Reading a minibinder interface on a Corynebacterium toxin

The binder covered a patch of a Corynebacterium toxin where helices, strands and loops met. Isoleucine, phenylalanine, alanine and tryptophan offered nonpolar surface there, alongside polar and charged side chains. The structures and binding effects described here, however plausible, were computed and never measured.

Target sequence: MFGDVERFSVMMGCMIRLLPSALRHGIEKSDILQAWNRPIASFTERDDPLKVIRLGFDSHARLLEVGGEIYSDGQQKIFHAMVARRVYTERIGWR

Starting minibinder, 88 residues: NQKFSKKEIKLARKIVLFFFLWMIDFINELKELAALIKELKGSGGKELKEIKEQFKKTKKRLKMLIKAFKRLLKSDPVRMQVYKKMTQ

This is the structural model for those sequences.
């Protein structure tokens, strides 16, 4: 049955997609995913879909800002990643 | 005893804890890879070579993370104070 196979092959919360726009600033995919999955801060930009900016560290301890959308079915799309700008770092007291 | 604000201490604690957990993730990955290398020792081949390369890469990343963490501690007295309290 096609439904049974799809149910076994799809895991809730495992569907994170990096859009091409997330790679434009040269941040490695692994660093983007680390910052997204282990943020030190999160800011909601809008609801429906939930659009957030998360702050997290890359492998060189630089603070990144990572922008993504989280959908009601659990899918997540990351559309933005770069070294965190002052507008976000000031909010958490980062020097 | 230096006095820092509640907000400053809270951020510093969050950052220090974040780095501890991140280093623990690398250490756990290294333990898992080491166990796989030991298990596959007699088999050899491409799979063993790939796991050894991942072990080496992960070890290098952990060393870089430790160095970066030391820099973050030295650059902020709030983080240094929090680190010292957490490790005593």
């Amino acid at each position: 049955m096609f439904g049974d196979v799809e149910r076994f092959s799809v895991m809730m919360g495992c569907m994170i997609r990096l859009l091409p726009s997330a790679l434009r600033h040269g941040i490695e995919k692994s660093d983007i995913l680390q910052a997204w999955n282990r943020p030190i801060a999160s800011f909601t930009e809008r609801d429906d879909p939930l659009k957030v900016i998360r702050l997290g560290f890359d492998s060189h301890a630089r603070l990144l800002e990572v922008g993504g959308e989280i959908y009601s079915d659990g899918q997540q799309k990351i559309f933005h990643a770069m070294v965190a700008r002052r507008v976000y770092t000031e909010r958490i007291g980062w020097r | 005893n230096q006095k820092f604000s509640k907000k400053e201490i809270k951020l510093a604690r969050k950052i220090v804890l974040f780095f501890f957990l991140w280093m623990i993730d690398f250490i756990n990955e290294l333990k898992e890879l080491a166990a796989l290398i030991k298990e596959l020792k007699g088999s050899g081949g491409k799979e063993l070579k790939e796991i050894k390369e991942q072990f080496k890469k992960t070890k290098k990343r952990l060393k870089m993370l430790i160095k970066a963490f030391k820099r973050l501690l030295k650059s902020d007295p709030v983080r240094m104070q929090v680190y010292k309290k957490m490790t005593q």

Binder helix 1 lay across target Q34, R38, I40 and F57 and reached I92 and W94. Helix 2 met target S30, D31, H60, A61 and W94, while binder E8 and D76 formed salt bridges with target R95. Each mutant carried one or two replacements in the binder and was compared with the template, meaning the best design up to that point.

1. F19→V with R71→W was predicted to be damaging. In the template, F19 on helix 1 rested against target F57 and A61, and R71 on helix 2 hydrogen-bonded to the backbone of target H60. The mutant could not be placed reliably, so its contacts were unknown. Valine may have been too short, or tryptophan unable to keep the hydrogen bond.

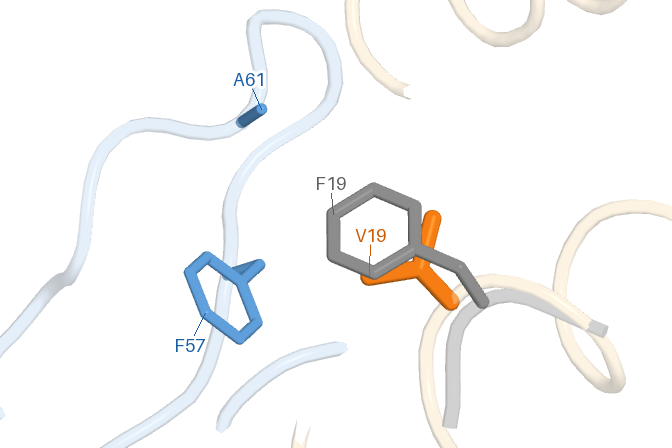
F19→V overlaid on the template's pose near target F57 and A61, with the old side chain gray, the new one orange and target residues blue. Throughout, dashed lines are the polar contacts of just the one model drawn; the text follows the consensus of the predictions, so the two can differ.

2. L72→M, alone on helix 2, was also predicted to be damaging. The leucine had nestled against target A61 and W94, and no trustworthy arrangement emerged with methionine. Both side chains are hydrophobic, which suggested that shape mattered: a branched leucine may have fitted better than a longer, more flexible chain.

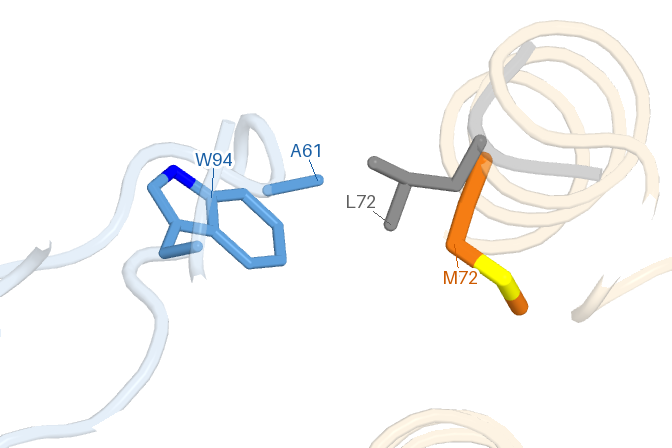
L72→M overlaid on the template's pose, with target A61 and W94.

3. Together, F18→S and M64→T were predicted to be strongly advantageous, and both entered the template. On helix 1, F18 had pressed against target R38, I40 and F57, whereas serine only grazed R38 and I40. On helix 2, threonine kept methionine's contact with target H60. Binder L21 gained packing and a backbone hydrogen bond with target R38. Removing the ring may have let helix 1 settle more comfortably, although the pairing left each replacement's share unknown.

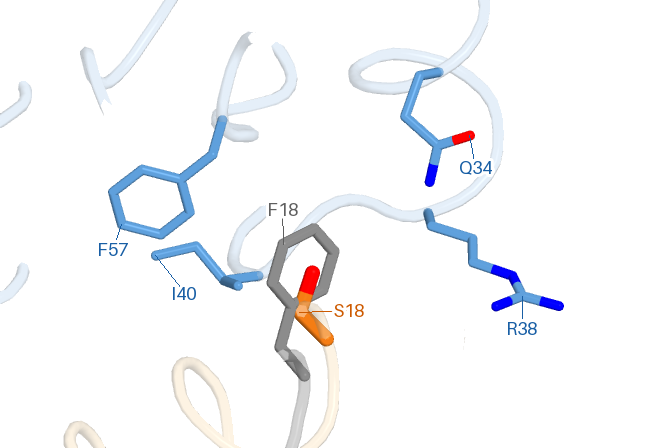
F18→S beside target Q34, R38, I40 and F57.

4. For L21→I with L72→Q, the predicted effect was severely damaging. L21 on helix 1 had engaged target R38, and L72 had covered target A61 and W94, but the mutant gave no dependable binding geometry. Isoleucine branches nearer the backbone than leucine, and glutamine would bring a polar amide to a nonpolar surface. Either could have contributed.

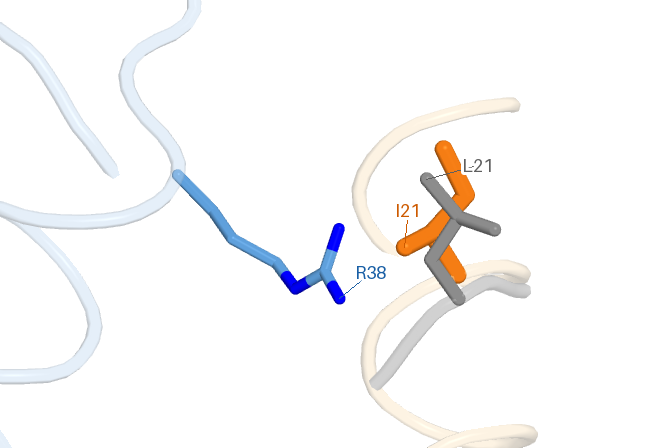
L21→I next to target R38.

5. The single replacement W22→S on helix 1 was predicted to be highly advantageous and was carried forward. Tryptophan had spanned target Q34, F57, D58 and S59; serine touched only Q34. The binder shifted, and its R61 gained a salt bridge with target E28 and packing against S30. Hydrogen bonds from binder K14 to target I40 and from binder L21 to target R38 disappeared. Despite its broad contact, the indole had perhaps propped the binder in a less favorable position.

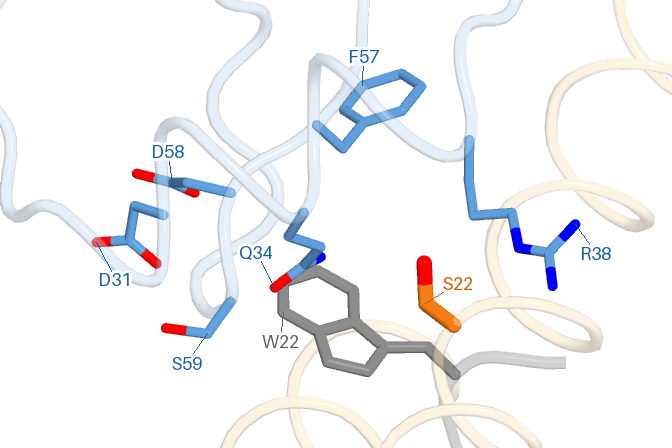
W22→S among target D31, Q34, R38, F57, D58 and S59.

6. Combining L11→Y and S18→D, both on helix 1, was predicted to be very damaging. L11 had leaned on target I92, while S18 sat just within reach of target R38, I40 and F57. No reliable complex was obtained. Tyrosine might have crowded the first site, or aspartate might have paid a cost for shedding water beside the nonpolar residues of the second, even with an arginine nearby.

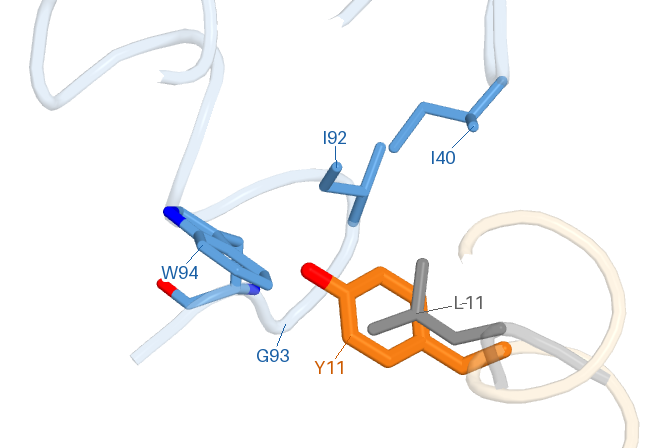
L11→Y overlaid on the template's pose, with target I40, I92, G93 and W94.

7. The mutant carrying F19→A and E32→I on helix 1 was predicted to be damaging. Alanine gave up the ring's contacts with target F57 and A61, and position 32 had no consistent partner before or after. New hydrogen bonds linked binder S18 to target R38 and binder R61 to target S30 and Q34, while the salt bridge to target E28 was lost. Reduced nonpolar packing was a plausible cause, though an effect of E32→I could not be excluded.

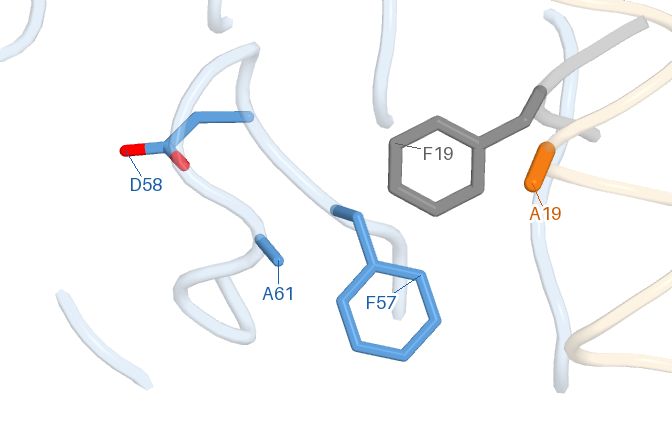
F19→A facing target F57, D58 and A61.

8. On its own, S18→W was predicted to be damaging. Tryptophan packed against target I40 and F57, which serine had merely brushed, but the binder moved. Its I15 left target I40, and its F19 left target F57 and A61, while binder K7, K14 and R61 made new contacts. Bulk at position 18 appeared to win local contact at the expense of neighboring packing, consistent with mutant 3.

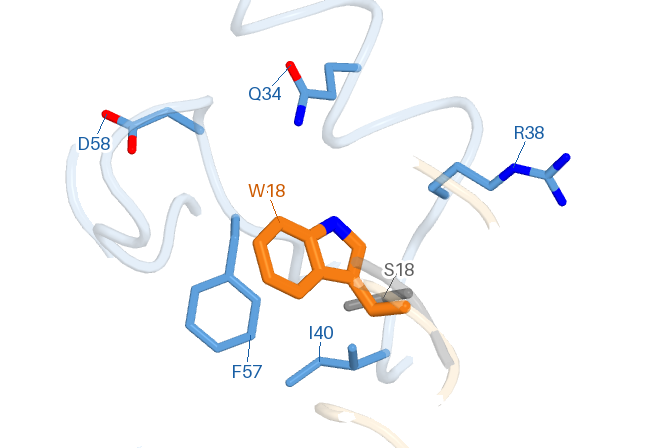
S18→W with target Q34, R38, I40, F57 and D58.

9. Pairing F19→M with A68→D was damaging in the prediction. Methionine still reached target F57 and A61. On helix 2, A68 had fitted against target H60 and A61, but aspartate retained only H60. Binder S18 gained a hydrogen bond to the backbone of target R38. A carboxylate may have suited the snug alanine site poorly, or methionine may have been an imperfect substitute for a flat ring.

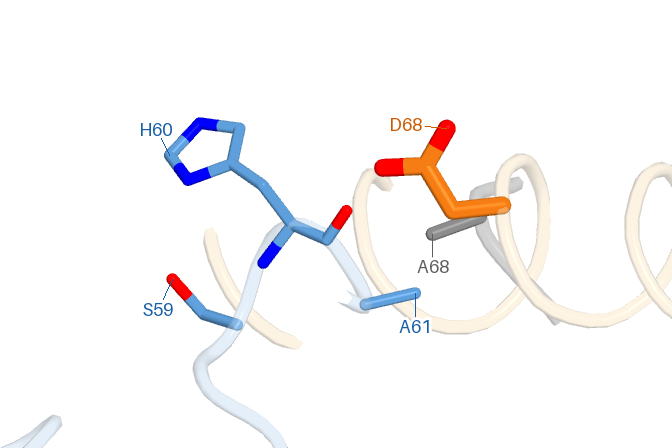
A68→D near target S59, H60 and A61.

10. E29→F with R61→E was predicted to be severely damaging. E29 on helix 1 had only skimmed target M11. R61 on helix 2 had formed salt bridges with target E28 and D31 and a hydrogen bond with S30. The mutant's placement was too uncertain to interpret. Repulsion between the new glutamate and the target's acidic residues was the likeliest explanation, although the charge reversal was never tested alone.

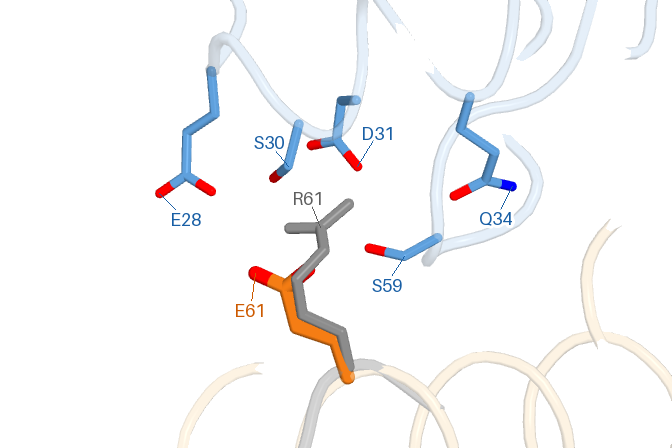
R61→E overlaid on the template's pose, with target E28, S30, D31, Q34 and S59.

11. L21→V by itself was predicted to be highly damaging. Valine still touched target R38, as leucine had, but binder I15, S22 and R61 lost their respective contacts with target I40, Q34 and E28. Valine, like the isoleucine of mutant 4, branches at the beta carbon and favors a helix less than leucine does. Such branching may have altered how helix 1 sat on the target.

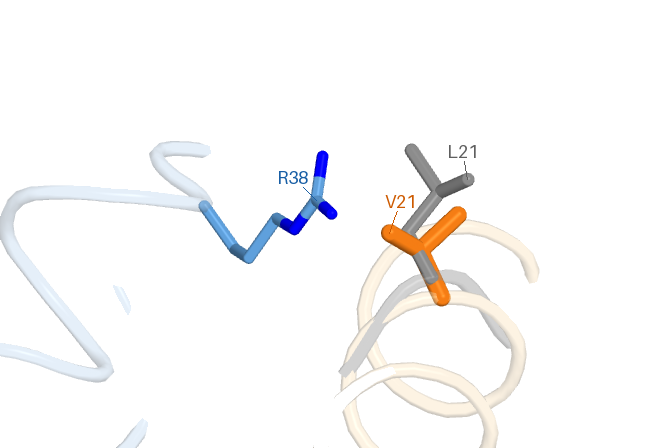
L21→V beside target R38.

12. E29→D and L65→F were predicted to be tolerated, with no clear change, so the template stayed. Position 29 exchanged a faint contact with target M11 for packing against target F8. On helix 2, phenylalanine kept leucine's contact with target S59, and the two backbones there formed a hydrogen bond. Binder R61 and L72 also gained contacts, while binder F19 and S22 lost theirs. Gains and losses may have roughly cancelled.

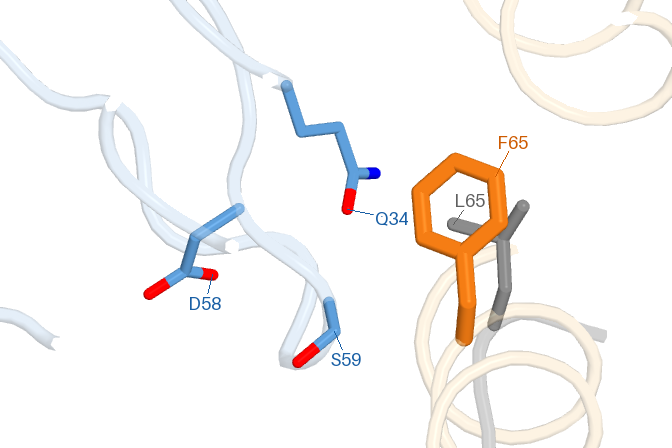
L65→F with target Q34, D58 and S59.

13. F26→M together with R79→L was predicted to be advantageous, and both joined the template. Position 26 on helix 1 stayed at the fringe of target Q34. On helix 3, leucine settled against target W94, which arginine had scarcely reached, and binder L11 also gained contact with that ring. Binder R61 traded its salt bridge to target E28 and its earlier S30 hydrogen bond for bonds to the S30 backbone and Q34, and binder L72 left target A61. Better nonpolar cover of W94 was a reasonable inference, but neither replacement was isolated.

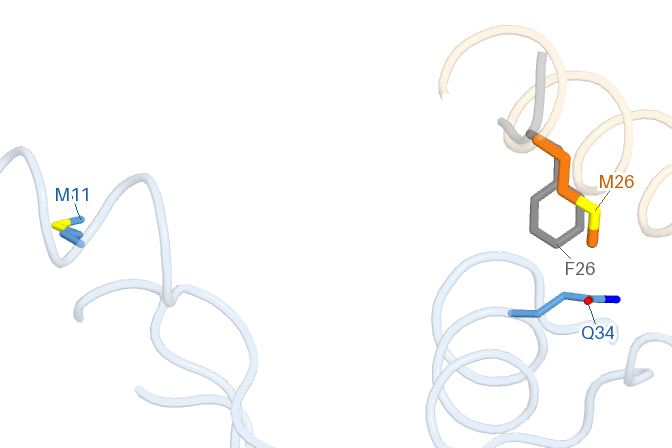
F26→M near target M11 and Q34.

14. With E32→M on helix 1 and K41→A in a loop, the mutant was predicted to be tolerated and essentially neutral. Neither position held a lasting contact with the target in either form, which probably explained the indifference. Neither replacement was kept.

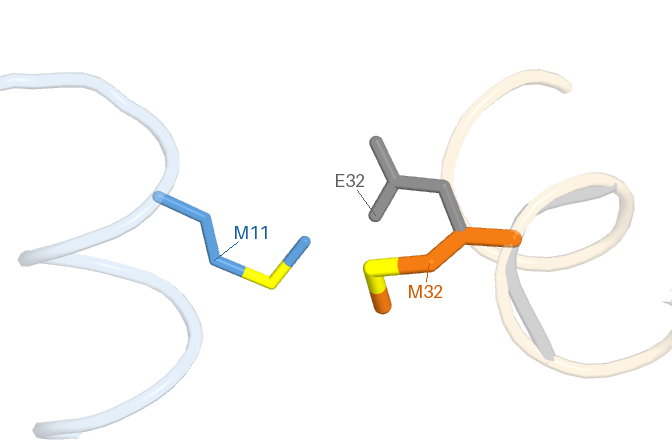
E32→M near target M11, with the template binder overlaid on the mutant's pose.

15. S18→T plus T87→I was likewise predicted to be tolerated, leaving the template unchanged. Threonine made firmer contact than serine with target R38 and I40, while binder L11 lost target I92. Position 87 on helix 3 had no regular target partner either way. Position 18 seemed to have room for an extra methyl group, with no evident benefit.

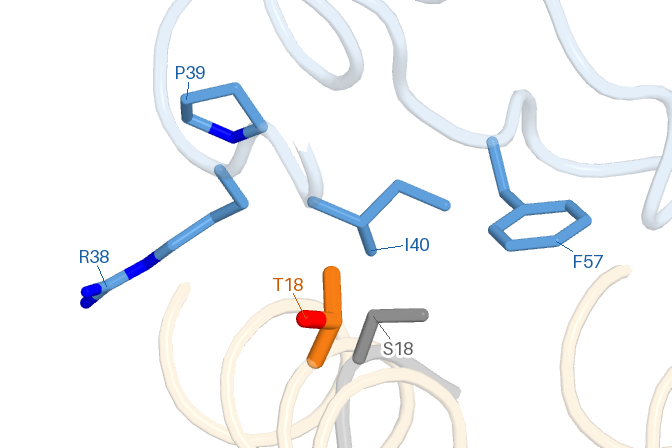
S18→T alongside target R38, P39, I40 and F57.

16. D25→Y on helix 1 was predicted to be tolerated, making little difference, and was not adopted. Aspartate's salt bridge with target R38 gave way to packing between tyrosine and the same arginine. Binder S22 gained a hydrogen bond to target R38, and binder R61 lost its bond to the backbone of target S30. Aromatic rings can associate favorably with arginine, so one kind of interaction may have substituted for another.

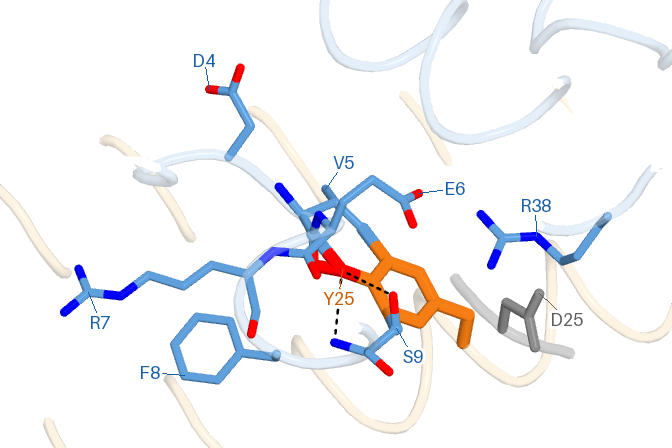
D25→Y with target R38 and the target segment from D4 to S9.

17. The helix 1 pair I15→W and S18→A was predicted to be damaging. Isoleucine had contacted target I40, F57 and W94; tryptophan kept only F57 and W94. Alanine, like serine, made only glancing contact. Binder L72 and L79 both lost target W94, although binder E50 and R61 picked up target M1 and S59, respectively. The larger ring may have disrupted the packing around W94, but a contribution from S18→A remained possible.

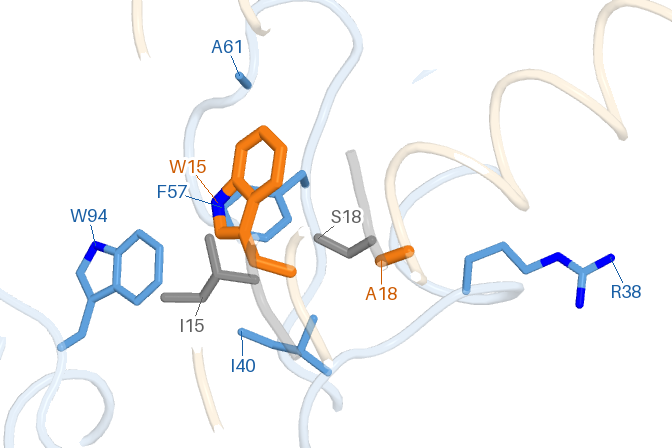
I15→W and S18→A among target R38, I40, F57, A61 and W94.

The best design overall was mutant 13, which had accumulated F18→S, W22→S, F26→M, M64→T and R79→L. Relative to the starting design, this set was predicted to be strongly advantageous, and its interface was modelled with confidence.

Final sequence: NQKFSKKEIKLARKIVLSFFLSMIDMINELKELAALIKELKGSGGKELKEIKEQFKKTKKRLKTLIKAFKRLLKSDPVLMQVYKKMTQ

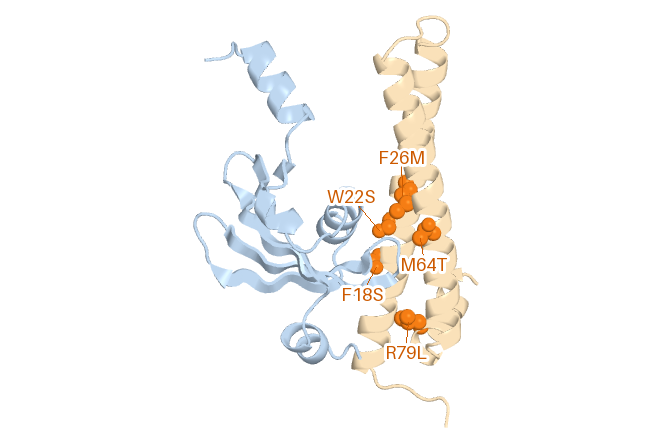
The whole final complex, with the target pale blue, the binder pale orange and side chains that differ from the start as orange spheres.

The predictions favored a binder that covered target I40, F57, A61, I92 and W94 with well-fitted nonpolar side chains, supplied here by L11, I15, F19, A68, L72 and L79. At target R38 they favored leucine at binder position 21, and accepted aspartate or tyrosine at 25. The evidence for leucine was most direct at 21 and 72, where single replacements were tested. On the polar side, binder R61 complemented target S30, D31 and Q34, binder T64 and L65 lay along target H60 and S59, and binder D76 paired with target R95.

The predictions also favored small residues in the middle of binder helix 1: serine or threonine at 18 and serine at 22. They argued against large rings at those positions, beta branching at 21 and methionine at 72. With less certainty, because the replacements came in pairs, they also argued against acidic residues at 18, 61 or 68, bulky aromatics at 11 or 15, glutamine at 72 and giving up the phenylalanine at 19.